Biochemist: How does an antibody grip a site where exposed aromatic and aliphatic side chains lie among polar and charged ones? The target is a predicted AraC-type transcriptional regulator, YdeE from Bacteroidota, possibly just one domain.

Target: METFTLLGPVIRTTNQNGQAAHDIPALWQRFFAENLAAAIPGRVDNAIYCLYTDYETDHTGPYTTLLGCRVEAGTQAPAGMETRTVPAGQYHEIVAKGNLDSGIIYDAWVTIWQSDLPRAFTADFEVYGERAADPADAEVSIFVAVR

Starting Fv: VH: QVQLQESGPGLVKPSETLSLTCTVSGGSINSLFSYWGWIRQPPGKGLEWIGSIYQGENTNYNPSLKSRVTISVDTSKNQFSLKMNSMTAADTAVYYCAREAIDLRLLLFNRVELYLDYWGQGTLVTVSS VL: QSALTQPPSVSGAPGQRVAISCTGSSANIGGAYVVHWYQQLPRTAPKLLIYGNSNRPSGVPDRFSGSQSGTSASLVITGLQPEDEADYFCQSVENSNLELVFGTGTKVTVL

Structural biologist: It must cover the greasy patches while satisfying the polar groups. All structures and binding effects here are computed, not measured, and may be mistaken. Numbering is sequential along each chain; H: and L: mark heavy and light chains, and unprefixed residues are the target's.

Biochemist: What do H:p.Gly56Ile, H:p.Ala101Arg and L:p.Ile29Val do?

Structural biologist: They are predicted to improve binding, giving our working design. In CDR-H3, where alanine made no steady contact, H:Arg101 forms a salt bridge with Asp101 and packs against Pro135. The other two stay off the target, so the arginine probably drives the gain, although Asp101 loses hydrogen bonds to CDR-H1.

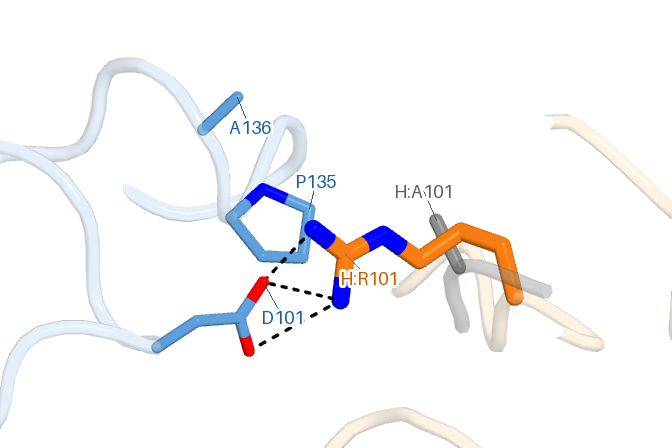
H:p.Ala101Arg beside Asp101 and Pro135, with the old side chain gray, the new orange and target residues blue. Only one of the repeated predictions is pictured each time, with dashes for its possible hydrogen bonds; only those that persist from model to model count as bonds in the text.

Biochemist: And H:p.Phe33Met, H:p.Tyr35His and H:p.Asn110Ser?

Structural biologist: Computed binding falls sharply, with no reliable pose. In CDR-H1, H:Phe33 lay against Trp28, Phe32, Leu100, Tyr128 and Pro135. Flexible methionine may fill that hydrophobic patch poorly, but the mutations can't be separated.

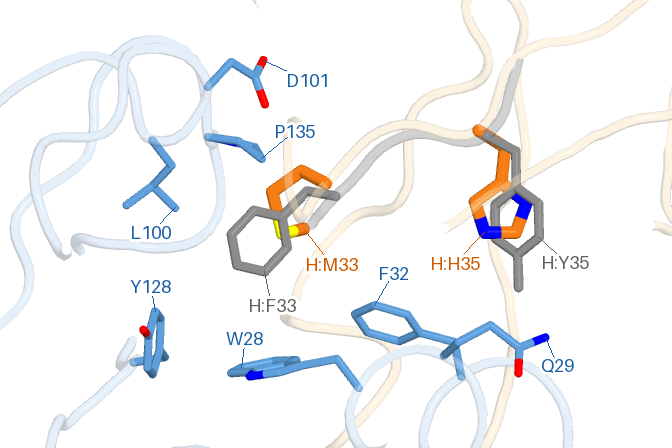
H:p.Phe33Met and H:p.Tyr35His overlaid on the earlier pose, near Trp28, Phe32 and Tyr128.

Biochemist: What about H:p.Leu32Pro, H:p.Arg101Phe and H:p.Arg105Tyr?

Structural biologist: This mutant is expected to be a much weaker binder, and its placement is uncertain. Phenylalanine cannot keep the Asp101 salt bridge, and proline may distort the loop where H:Leu32 met Pro25 and Trp28. H:Arg105 had rested on Ala133.

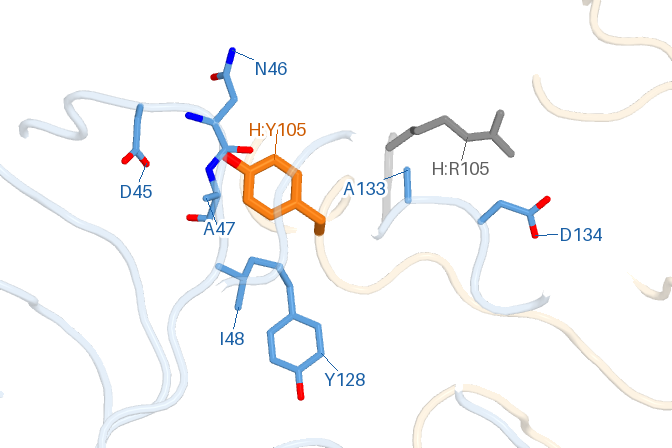
H:p.Arg105Tyr overlaid on the earlier pose, near Ala133 and Asp134.

Biochemist: H:p.Tyr35Phe alone?

Structural biologist: It is predicted to be strongly deleterious. Tyrosine only grazed Gln29, Phe32 and Ala33; phenylalanine makes no steady contact, and the H:Arg99 salt bridge to Asp101 disappears. The hydroxyl seems important, though its sparse contacts don't explain so large a drop.

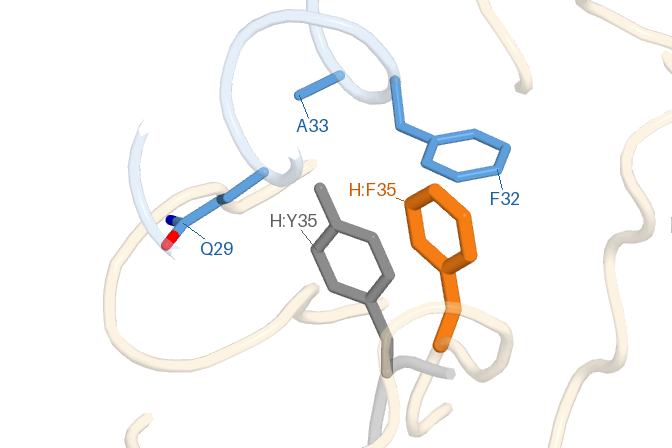
H:p.Tyr35Phe beside Gln29, Phe32 and Ala33.

Biochemist: H:p.Leu32Ile with H:p.Asn110Gly?

Structural biologist: The pair is predicted to bind worse. Isoleucine keeps Trp28 but loses Pro25. In CDR-H3, glycine trades asparagine's Ala38 packing and Arg43 hydrogen bond for a backbone hydrogen bond to Asn35. Either could be responsible.

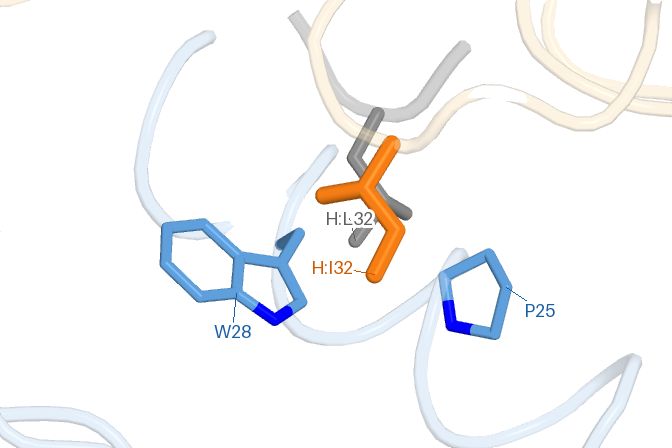
H:p.Leu32Ile beside Pro25 and Trp28.

Biochemist: How about H:p.Ser28Leu, H:p.Ser31Thr and H:p.Tyr35Phe?

Structural biologist: They are predicted to impair binding severely, leaving no trustworthy pose. H:Ser31 hydrogen-bonded to Asp101, which H:Ser28 brushed, but losing the H:Tyr35 hydroxyl could be enough, as it was alone.

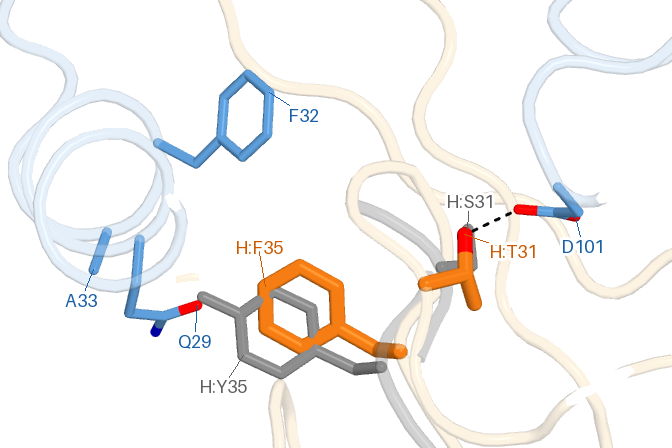
H:p.Ser31Thr and H:p.Tyr35Phe with Gln29, Phe32 and Asp101.

Biochemist: H:p.Tyr54Trp, H:p.Asp103Phe and H:p.Leu108Gly?

Structural biologist: Computed binding goes far down, and no convincing complex emerges. Glycine removes the side chain that covered Asn46, Ala47 and Ile48, while tryptophan may crowd Gln29 and Phe32, where H:Tyr54 of CDR-H2 sat. H:Asp103 hardly reached the target.

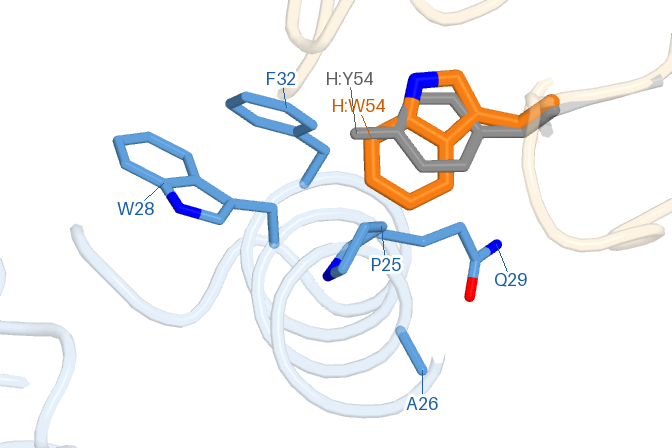
H:p.Tyr54Trp overlaid on the earlier pose, near Gln29 and Phe32.

Biochemist: Take H:p.Tyr35Ser, H:p.Tyr54Val and L:p.Leu98Ile.

Structural biologist: That mutant is predicted to bind far worse, without a dependable pose. Both tyrosines shrink, plausibly uncovering the helix bearing Gln29 and Phe32, and the CDR-L3 leucine that touched Ala33 changes shape.

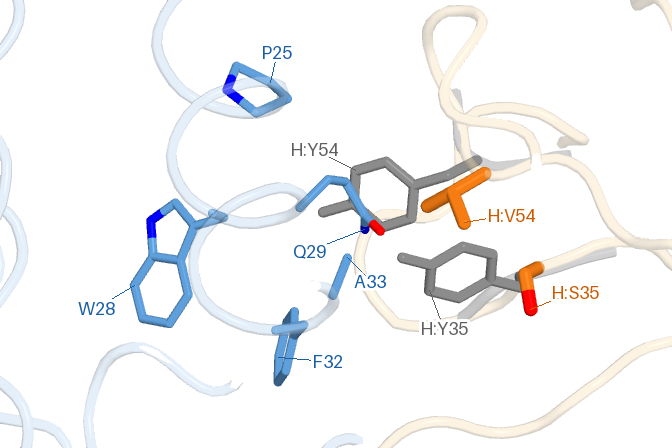
H:p.Tyr54Val and H:p.Tyr35Ser near Gln29, Phe32 and Ala33.

Biochemist: H:p.Ser28His and H:p.Asn58Ile?

Structural biologist: These are predicted to be beneficial, and both enter the working design. Where serine skimmed Asp101, histidine packs against Asp101 and Ser102, with hydrogen bonds to their backbone. H:Ile58 keeps the Gln29 contact and adds Ala26, a natural partner for an aliphatic group. Either may contribute.

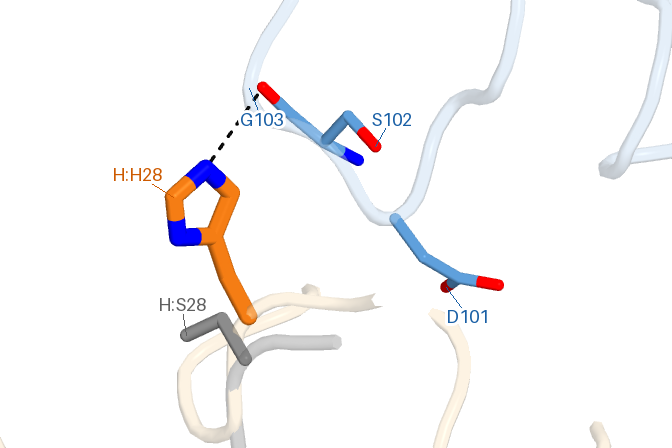
H:p.Ser28His beside Asp101 and Ser102.

Biochemist: What about H:p.Asn110Gly by itself?

Structural biologist: Computed binding goes up, so it is carried forward. Asparagine's contacts with Ala38 give way to a backbone hydrogen bond with Asn35, and H:Glu57 gains one to His22. Glycine may let the loop settle differently. The earlier loss could reflect its partner mutation or the different background.

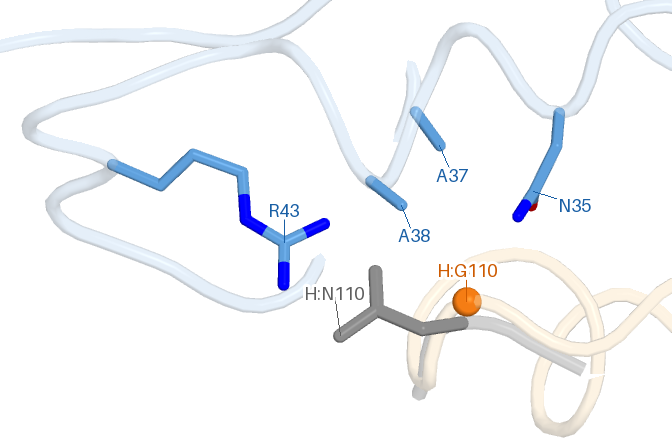
H:p.Asn110Gly near Asn35 and Ala38.

Biochemist: H:p.Gly27Arg with H:p.Tyr35Glu?

Structural biologist: A much weaker binder is expected, with its pose unresolved. H:Tyr35 now packs against Gln29 and hydrogen-bonds to it, and shorter, charged glutamate probably cannot do both. Arginine also adds bulk where glycine just brushed Asp101.

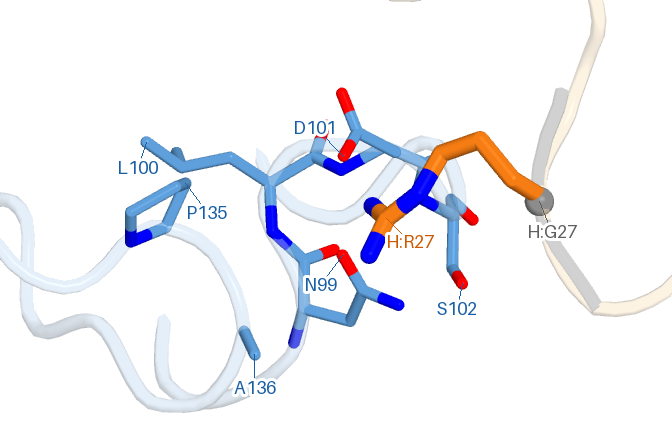
H:p.Gly27Arg overlaid on the earlier pose, near Asp101 and Ser102.

Biochemist: H:p.Phe33Lys, H:p.Leu108Gly and L:p.Ser96Gly?

Structural biologist: The combination is predicted to be highly deleterious and yields no credible pose. Lysine would put a charge in the hydrophobic patch, and glycine again strips the packing against Ala47 and Ile48. L:Ser96 scarcely met Ala33.

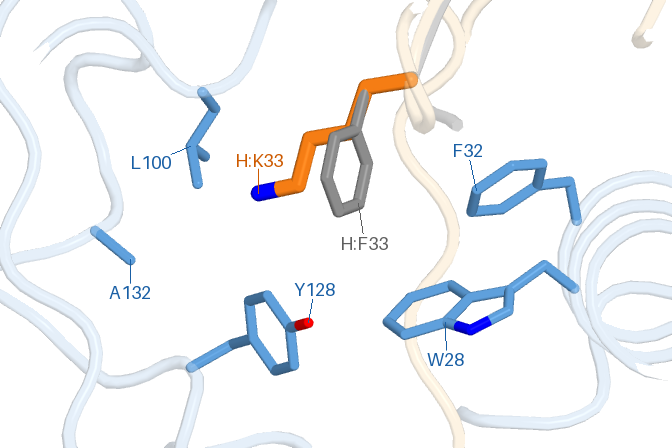
H:p.Phe33Lys overlaid on the earlier pose, among Trp28, Phe32, Leu100 and Tyr128.

Biochemist: And H:p.Leu32Ile on its own?

Structural biologist: It is predicted to be neutral, so the working design stands. Isoleucine retains Trp28 and this time adds Pro25, suggesting that either aliphatic isomer fits.

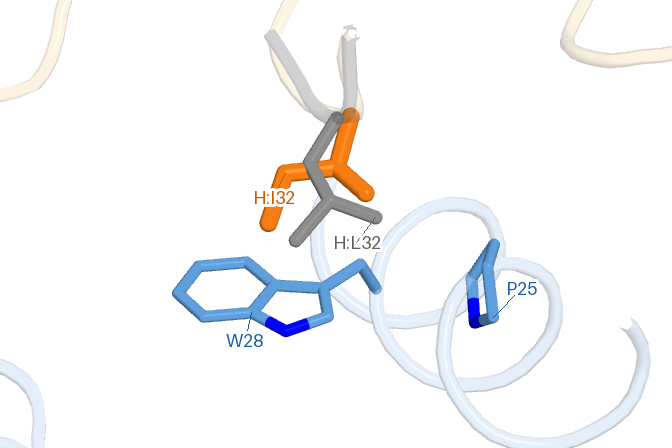
H:p.Leu32Ile against Pro25 and Trp28.

Biochemist: H:p.Tyr54Gln, H:p.Ile56Tyr and H:p.Arg101Lys?

Structural biologist: Together they are predicted to impair binding greatly. Lysine preserves the Asp101 salt bridge, and H:Tyr56 gains packing against Ala21 and His22. But glutamine only grazes Pro25 and Gln29 and loses Phe32, all of which H:Tyr54 covered. The missing ring is my main suspect, though hydrogen bonds from H:His28 and H:Glu57 also go.

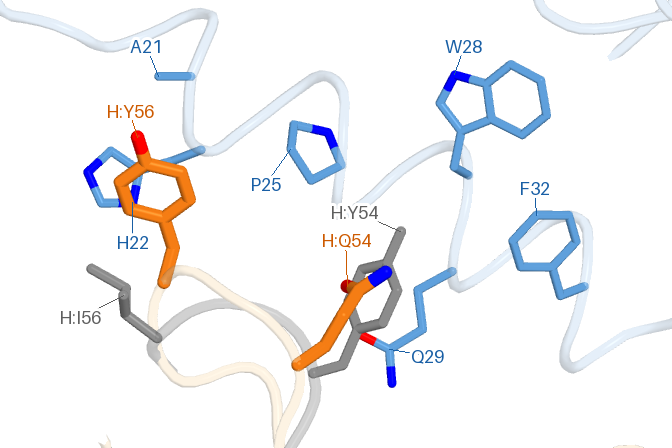
H:p.Tyr54Gln and H:p.Ile56Tyr near His22, Pro25, Gln29 and Phe32.

Biochemist: H:p.Ser31Asn, H:p.Leu32Ile and H:p.Ser34Leu?

Structural biologist: This mutant is expected to be a stronger binder and becomes the working design. Asparagine keeps the Asp101 hydrogen bond, isoleucine adds Pro25, and H:Leu34, like serine, hardly touches Asp101. CDR-H3 gains packing against Phe32, Asn46 and Gly129, while H:His28 loses contacts. Isoleucine alone was neutral, so the gain may come indirectly from the others or the combination.

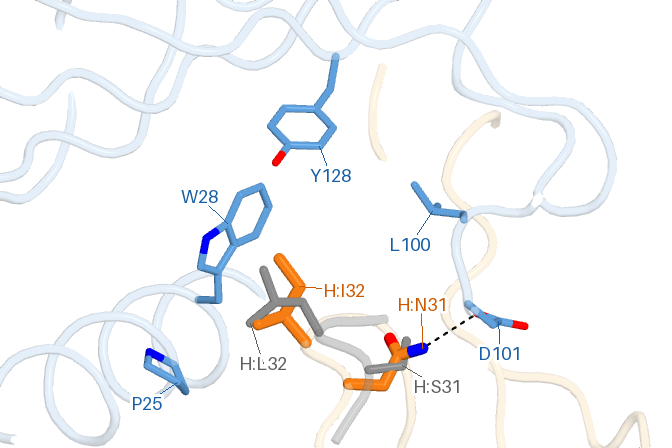
H:p.Leu32Ile and H:p.Ser31Asn with Pro25, Trp28 and Asp101.

Biochemist: H:p.Asn31His, H:p.Phe33Met and H:p.Tyr54Ser?

Structural biologist: Computed binding drops steeply, and the model cannot place the antibody with confidence. The rings covering Trp28 and Tyr128 and the Pro25–Gln29 surface both vanish, and the Asp101 hydrogen bond is at risk; the blame can't be divided.

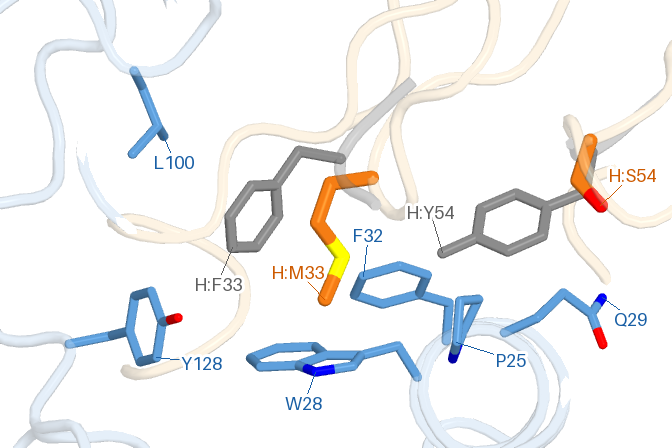
H:p.Phe33Met and H:p.Tyr54Ser overlaid on the earlier pose, near Pro25, Trp28 and Tyr128.

Biochemist: Which design comes out best?

Structural biologist: The working design that gained H:Asn31, H:Ile32 and H:Leu34. It is predicted to bind far better than the start, with a confidently modelled interface.

Final Fv: VH: QVQLQESGPGLVKPSETLSLTCTVSGGHINNIFLYWGWIRQPPGKGLEWIGSIYQIEITNYNPSLKSRVTISVDTSKNQFSLKMNSMTAADTAVYYCARERIDLRLLLFGRVELYLDYWGQGTLVTVSS VL: QSALTQPPSVSGAPGQRVAISCTGSSANVGGAYVVHWYQQLPRTAPKLLIYGNSNRPSGVPDRFSGSQSGTSASLVITGLQPEDEADYFCQSVENSNLELVFGTGTKVTVL

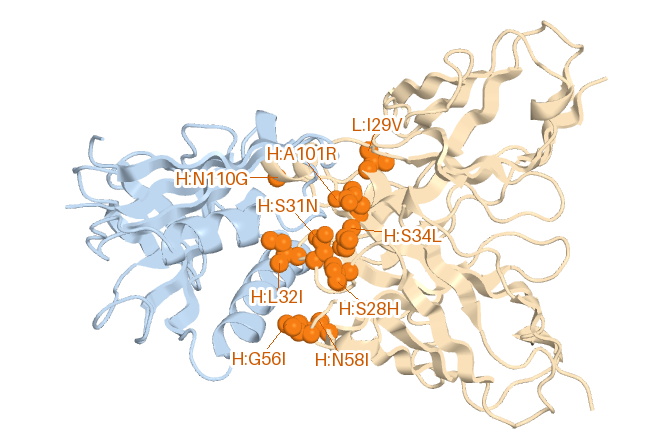
The final complex, target pale blue and binder pale orange, with side chains that differ from the start as orange spheres.

Biochemist: So what does this target want?

Structural biologist: The predictions favor hydrophobic cover with polar partners for Asp101: H:Arg99 and H:Arg101 for salt bridges, and H:Asn31 for a hydrogen bond. They favor H:Phe33 against Trp28, Phe32, Leu100 and Tyr128, H:Tyr35 and H:Tyr54 along the Gln29 helix, and aliphatic side chains at H:32, H:58 and H:108, the last covering Ala47 and Ile48. Glycine suits H:110 in the later background. Avoid removing the H:Tyr35 hydroxyl. Replacing H:Phe33 or H:Tyr54, or cutting H:Leu108 to glycine, also looks costly, though that evidence comes only from combined mutations.